Shaping a Minibinder Against the YjcQ Protein

A tyrosine on one strand of the YjcQ protein stands at the centre of this binding site, ringed by side chains from a 63-residue minibinder. Every structure and outcome described here comes from computation, and none has been measured.

Target sequence: MANNDMDILIYKILRYLYECMKNGKTPVLEDFSWDSKLMTIPKRYWMEIVATLIEKGYIEGFAILRNRTKDVGLYIETDPPYKITYEGVGYLNTNSRMEKAKEFCGQAFIAVLSSLIGSII

Starting binder sequence: SRNPERVQRIIDEYERRFEEAYKAKGKKEPPVFAFPDPNEWDWDDEDVDDLIDFFERNLRKVQ

Backbone model:
């Protein structure tokens, strides 16, 4: 398992959004973007991951534009803000891929997450 | 390769219109748009029409 594995990145995004929800923090794009403390990956890859999460129903407050060359554009709502869905929380908390990603990320990720949320996680 | 400057002008114009629509509704935080880098865009005229339709549909939801 590597830092750029899709399951790791999905875990980081869903976990960040879930902690925002639990702590009453409005999520900030810069906290979980393609160039953030959580990840540094190509923007196009990040956009595909986010589009996948939207299409799976794990996050909401977005709309997707897909063109014929498979480029992805995103419309990201701010009022009310985007959030993790009930289905996304279920996937995060019960899926075996997410359990493996959680173990891989470990305490280093928890420290970063705590700093972004502004609370001890 | 298509005309990325024209596509960028369309995006900029709609972002302005969304900001205006949000302000008219008393909202301070316009939506955020994320697109690939302009030099990586390979959009034909039908893709540009789809982009415009996408903006118009979402703008109507705000207005």
């Amino acid at each position: 398992m590597a830092n750029n594995d899709m399951d790791i990145l999905i875990y980081k995004i869903l976990r960040y959004l879930y902690e925002c929800m639990k702590n009453g923090k409005t999520p900030v794009l810069e906290d979980f973007s393609w160039d953030s403390k959580l990840m540094t990956i190509p923007k196009r890859y990040w956009m595909e991951i986010v589009a996948t999460l939207i299409e799976k129903g794990y996050i909401e407050g977005f709309a997707i534009l897909r063109n014929r060359t498979k480029d992805v554009g995103l419309y990201i709502e701010t009022d009310p803000p985007y959030k993790i869905t009930y289905e996304g929380v279920g996937y995060l908390n019960t899926n075996s891929r997410m359990e493996k990603a959680k173990e891989f990320c470990g305490q280093a990720f928890i420290a970063v997450l705590s700093s972004l949320i502004g609370s001890i996680i | 390769s298509r005309n990325p400057e024209r596509v960028q002008r369309i995006i900029d114009e709609y972002e302005r219109r969304f900001e205006e629509a949000y302000k008219a509704k008393g909202k301070k935080e316009p939506p955020v748009f994320a697109f690939p880098d302009p030099n990586e865009w390979d959009w034909d005229d039908e893709d540009v029409d789809d982009l415009i339709d996408f903006f118009e549909r979402n703008l109507r939801k705000v207005q």

The tyrosine is target Y75. On either side of it, target L74 and I76 form backbone hydrogen bonds with the binder's short strand, residues 32 to 34. Each design modifies the current lead, initially the starting binder, and is compared with it. Replacements are kept only when a design becomes the lead.

Design 1. E46Q alters a glutamate in the binder's second helix that packs against target R68 and forms a salt bridge with it. Probably, the replacement leaves predicted binding about as tight as before. Q46 makes no lasting target contact, which suggests that this salt bridge contributes little.

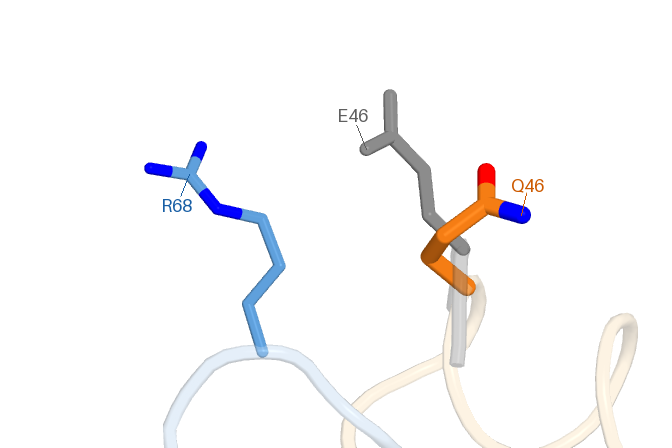
Binder E46Q near target R68, with the old side chain gray, the new one orange and target residues blue. These views use one predicted model apiece and draw its polar contacts as dashes; the text follows the consensus of the predictions, so the two can differ.

Design 2. E40D shortens a binder loop residue that forms a salt bridge with target R44. The variant is predicted to bind about as well. D40 keeps the charge but only grazes R44, so this ion pair also appears dispensable.

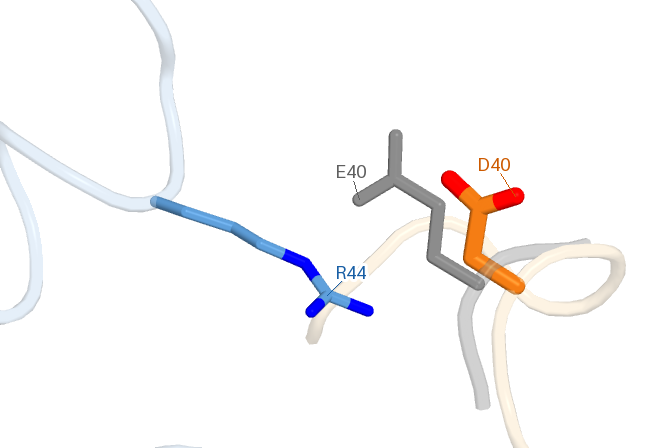
Binder E40D beside target R44.

Design 3. E29R and W41S change the binder's loops, where the E29 backbone hydrogen bonds to target T78 and W41 brushes target D71. When both are applied, predicted binding strengthens, and this design becomes the current lead. R29 keeps the hydrogen bond and also rests against T78, while S41 lightly touches target R44 and D71. The added packing may help, but neither replacement can be credited alone.

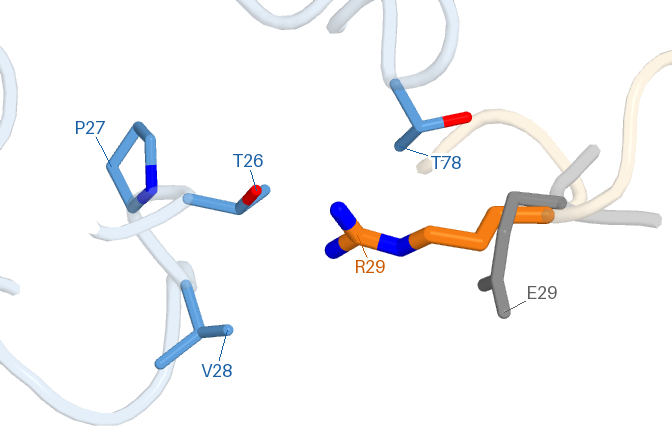
Binder E29R with target T26, P27, V28 and T78.

Design 4. F54Y adds a hydroxyl to a ring in the binder's second helix that lies against target A63, I64, L65 and Y75. Compared with the current lead, predicted binding is far worse. No reliable bound arrangement emerges. A plausible reason is that this largely nonpolar patch offers the hydroxyl neither room nor a partner.

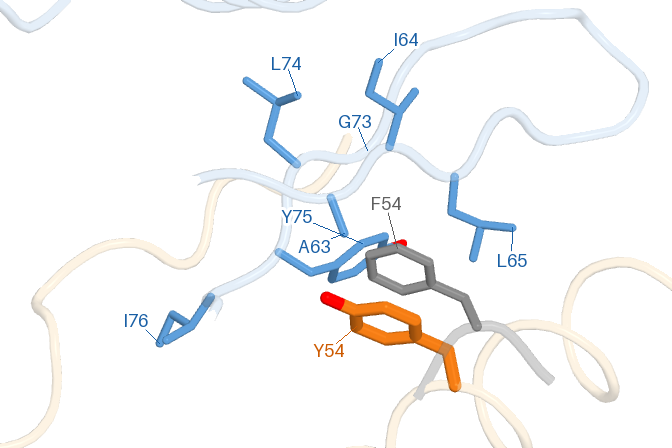
Binder F54Y among target residues including A63, I64, L65 and Y75.

Design 5. P31L replaces the proline just before the binder's strand, which rests on target Y75. The replacement is expected to leave the binder holding less tightly. L31 reaches target L29 and makes a backbone hydrogen bond to target T78, but the binder shifts. Its F18 leaves Y75, and its R29 and P30 lose their backbone bonds to T78. Proline's rigidity probably keeps this loop in register.

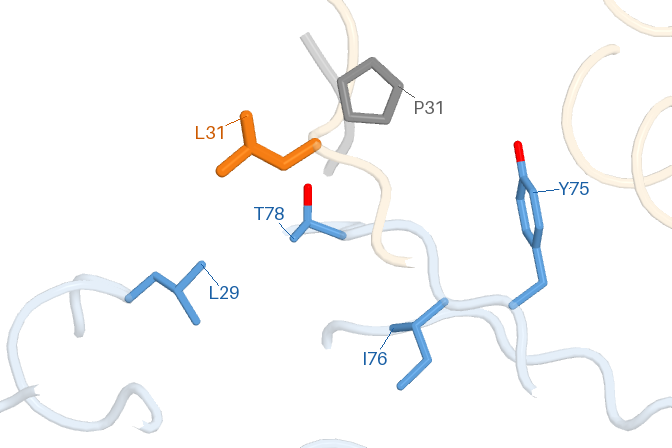
Binder P31L with target L29, Y75, I76 and T78.

Design 6. L51F enlarges a leucine in the binder's second helix that packs against target L65. The variant is predicted to bind worse. F51 scarcely meets L65, suggesting that a flat ring fits poorly here. Contacts with target R68 rearrange, and binder P30 loses its hydrogen bond to target T78.

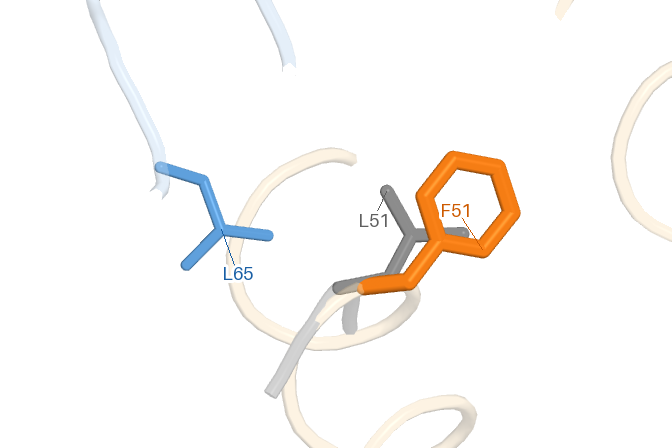
Binder L51F beside target L65.

Design 7. F54L exchanges the binder ring that covers target A63, I64, L65 and Y75 for a branched side chain. When it is applied, modelled binding weakens sharply. The binder can no longer be placed with confidence. Taken with F54Y, this implies that the patch needs phenylalanine's size and shape as well as its nonpolar character.

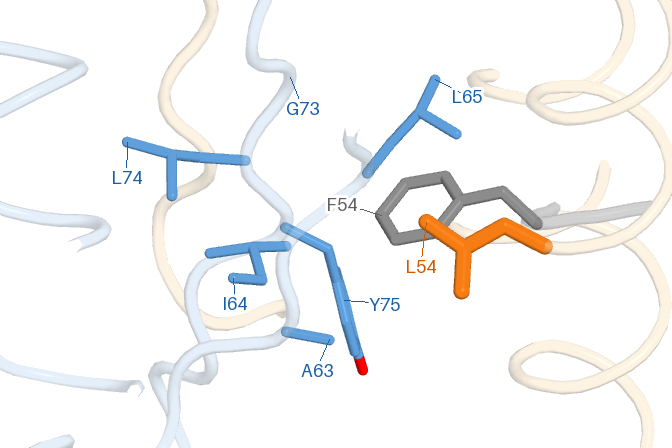
Binder F54L, laid onto the earlier design's pose, near target A63, I64, L65 and Y75.

Design 8. R29W replaces the binder loop arginine that meets target T78 through packing and a backbone hydrogen bond. Against the current lead, computed binding is worse. W29 retains the packing without the bond, and binder F35 loses its backbone bond to target K43. The bulky indole may disturb the backbone's fit.

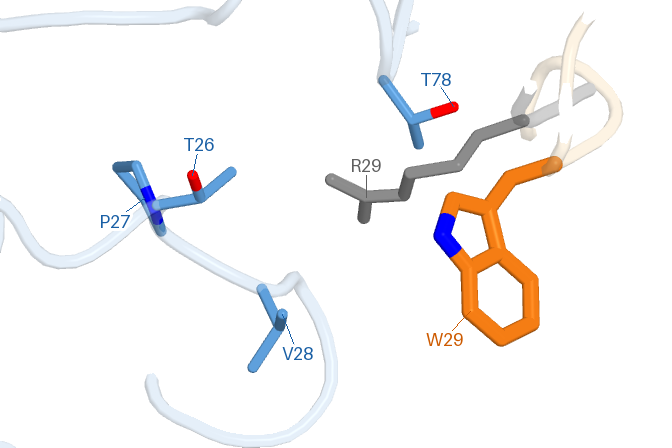
Binder R29W with target T26, P27, V28 and T78.

Design 9. E46K reverses the charge of the binder helix residue paired with target R68. The replacement probably loosens binding, according to the prediction. K46 only skims R68, and binder W43 stops packing against target N67. Since neutral glutamine is tolerated in the starting binder, repulsion between positive charges is a likelier cause than the missing salt bridge.

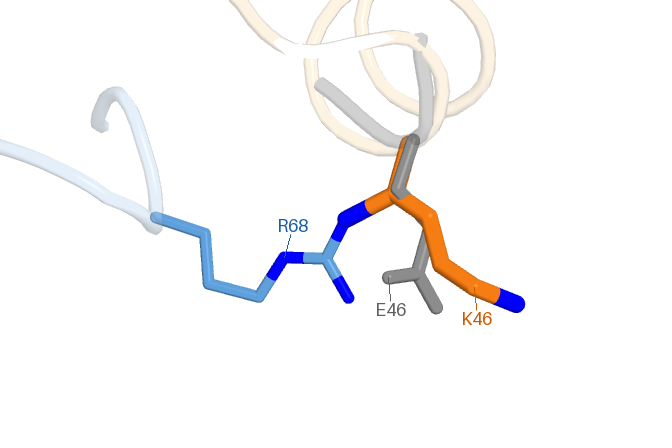
Binder E46K near target R68, with the old binder laid onto the new pose.

Design 10. W43Y changes a binder loop tryptophan that lies against target N67 and D71 and hydrogen bonds to D71. The variant is expected to bind worse. Y43 has no persistent target contact. Backbone bonds to target T78 and R44 also disappear, although binder V32 gains packing against target L29. The smaller ring apparently cannot span the surface that indole covers.

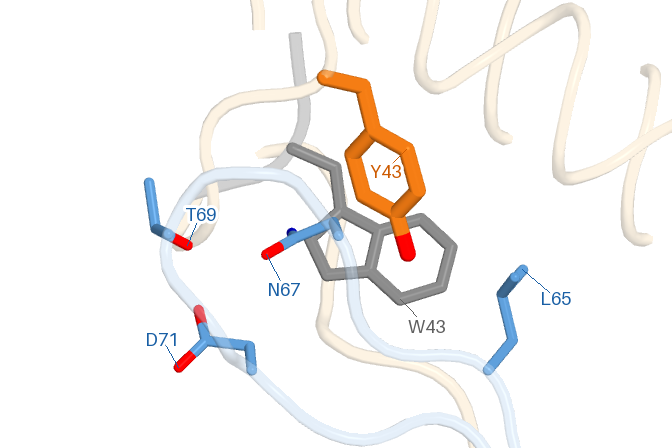
Binder W43Y with target L65, N67, T69 and D71.

Design 11. K27L replaces a binder loop lysine that leans on target D79 and hydrogen bonds to its backbone. With this replacement, predicted binding weakens. L27 makes only glancing contact with D79, presumably because a short, nonpolar side chain offers an acidic loop neither charge nor a hydrogen bond donor.

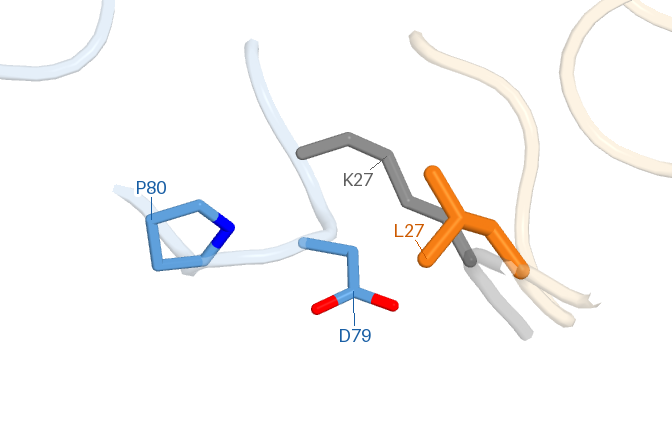
Binder K27L beside target D79 and P80.

Design 12. A34Q lengthens a binder strand residue whose only contact is a backbone hydrogen bond with target L74. Relative to the current lead, predicted binding is better, and this design takes its place. Q34 keeps that bond, packs against target L29, W34 and K43, and hydrogen bonds to K43. It seems to enter a pocket that alanine leaves empty.

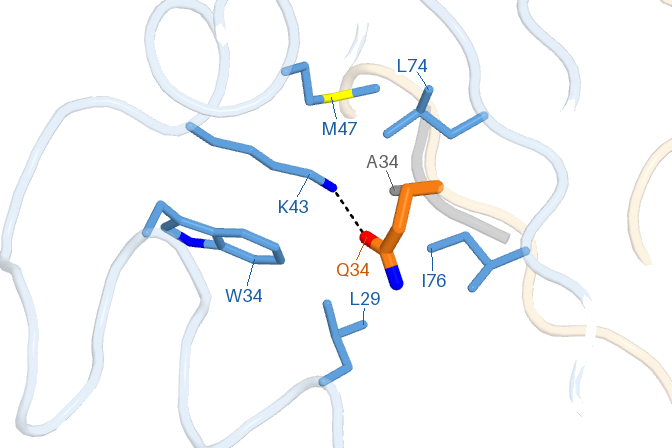
Binder A34Q among target residues including L29, W34, K43 and L74.

Design 13. Y22N and Q34F are made together. Y22, in the binder's first helix, hydrogen bonds to target Y75, while Q34 contacts target L29, W34, K43 and L74. The pair is predicted to leave binding much less tight. F34 packs widely, adding target W46, M47 and I76, but lacks the hydrogen bond to K43. N22 loses steady contact, and bonds to target D79 and D71 vanish elsewhere. The missing tyrosine, crowding by the new ring, or both could be responsible.

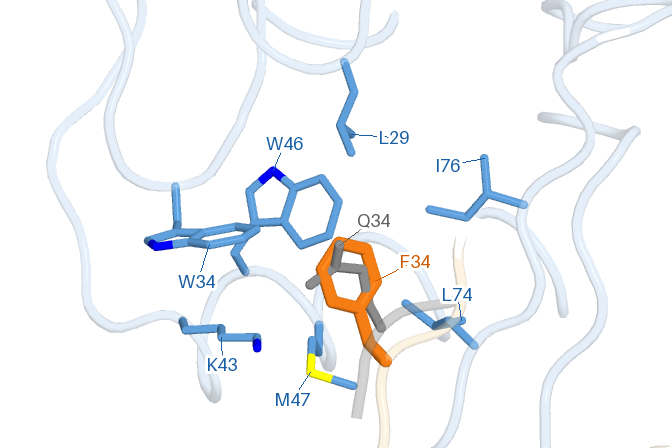
Binder Q34F among target residues including L29, W34, W46 and M47.

Design 14. Q34M replaces the binder glutamine that touches target L29 and W34 and hydrogen bonds to target K43. The variant is predicted to bind better and becomes the current lead. M34 preserves the strand pairing and nestles among target L29, W34, W46, M47 and L74. A flexible, nonpolar chain probably suits this pocket well enough to outweigh lost hydrogen bonds to target K43 and D71 and reduced packing against target R68.

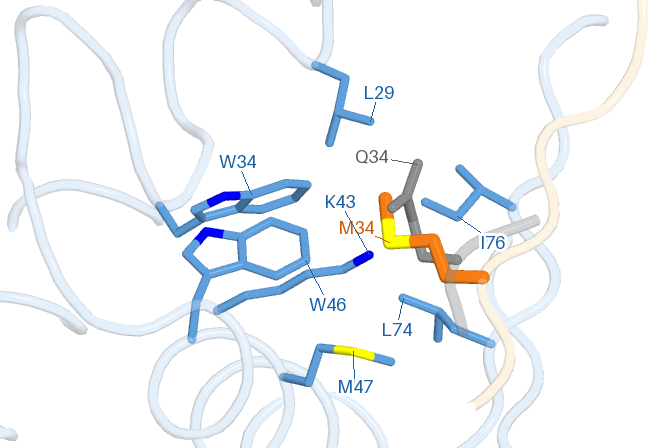
Binder Q34M among target residues including L29, W34, W46 and M47.

Design 15. F33Y adds a hydroxyl to the binder strand ring that sits against target Y75. When it is applied, binding is expected to weaken greatly. Y33 merely brushes target Y75 and E77, and the binder shifts. Binder K27 gains a salt bridge with target D79 but loses its earlier contacts there, as does binder K28. Accommodating the hydroxyl may push the interface out of alignment.

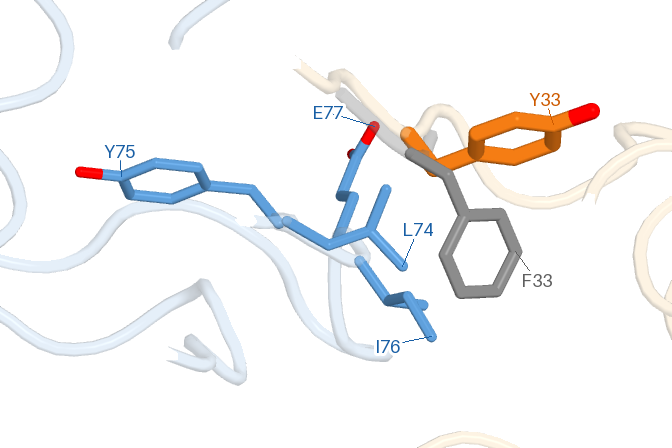
Binder F33Y with target L74, Y75, I76 and E77.

Design 16. G26K gives a side chain to a binder loop position with no regular target contact. Compared with the current lead, computed binding is better, so this design becomes the lead. K26 only grazes target D79, and the contacts do not explain the gain, though attraction between opposite charges may contribute.

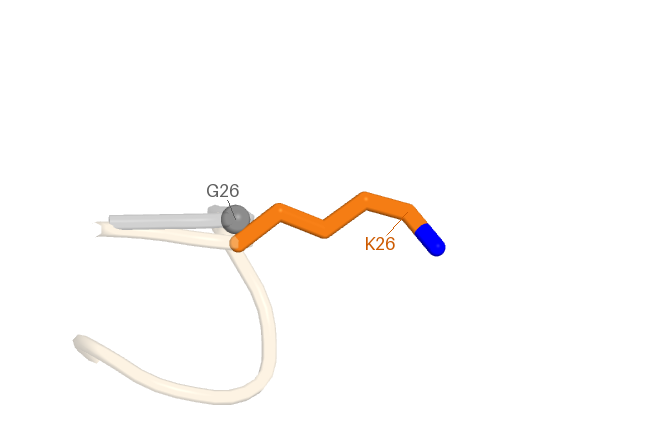
Binder G26K, with no target residue close enough to be drawn.

Design 17. F33I puts a branched side chain in place of the binder ring resting on target Y75. The replacement is predicted to leave a far weaker grip. I33 hardly reaches target L74 and Y75, and binder Y22 loses its bond to Y75, although binder V32 gains contact with target L29. Together with F33Y, this suggests that an unsubstituted ring fits best.

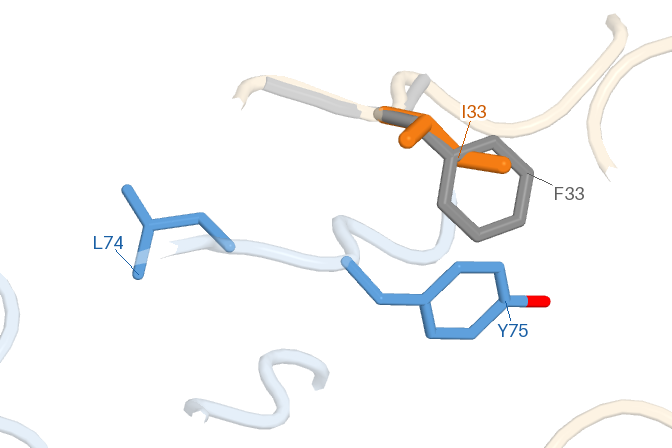
Binder F33I beside target L74 and Y75.

Design 18. F18Y modifies a ring in the binder's first helix that packs against target Y75. The variant is predicted to bind far worse. Y18 still meets Y75, while binder M34 stops packing against target L74. These small changes do not account for so large an effect, though burying a hydroxyl may be costly.

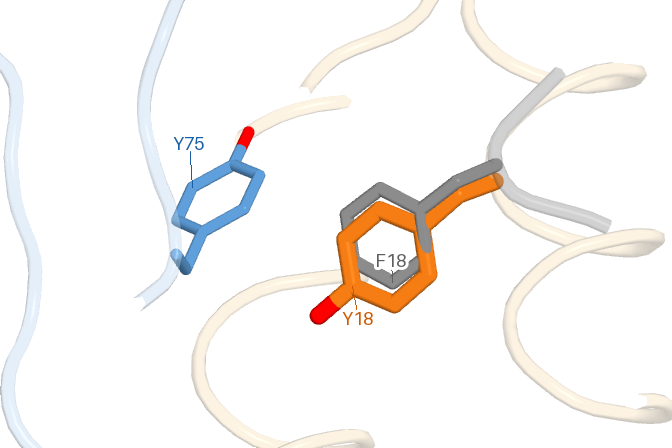
Binder F18Y beside target Y75.

The best binder overall is design 16, which carries G26K, E29R, A34M and W41S. Its interface is modelled with confidence, and it is predicted to bind far better than the starting binder.

Final binder sequence: SRNPERVQRIIDEYERRFEEAYKAKKKKRPPVFMFPDPNESDWDDEDVDDLIDFFERNLRKVQ

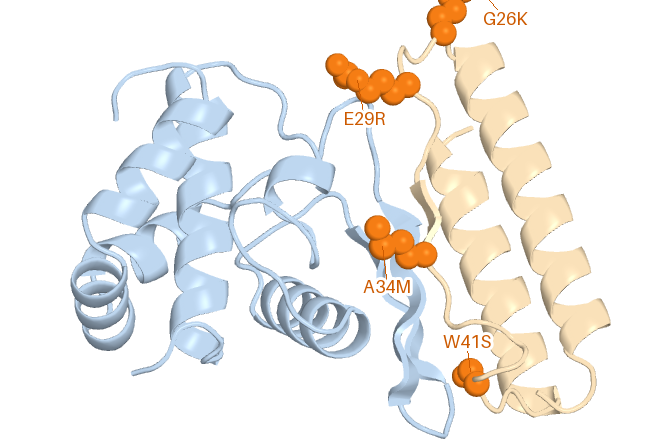
The whole final complex, with the target pale blue, the binder pale orange and side chains that differ from the start as orange spheres.

Against this target, the predictions favor a binder strand paired with target L74 and I76, supported by close packing around target Y75. Binder positions 18, 33 and 54 prefer phenylalanine, with P31 alongside and Y22 supplying a hydrogen bond. Methionine is the best residue tried at binder position 34, where it enters the nonpolar pocket lined by target L29, W34, W46 and M47. Binder L51 and W43 suit the surface around target L65 and N67.

At the edges, the predictions favor basic binder residues K26, K27 and R29 near target T78 and D79, with S41 supported only in combination with R29, and an acidic or neutral residue at binder position 46 facing target R68. They disfavor a positive charge at 46, leucine at 27 or 31, tryptophan at 29, tyrosine at 43 and phenylalanine at 51. Most strongly, they disfavor adding a hydroxyl to binder F18, F33 or F54, or trading either of the last two for a smaller aliphatic side chain.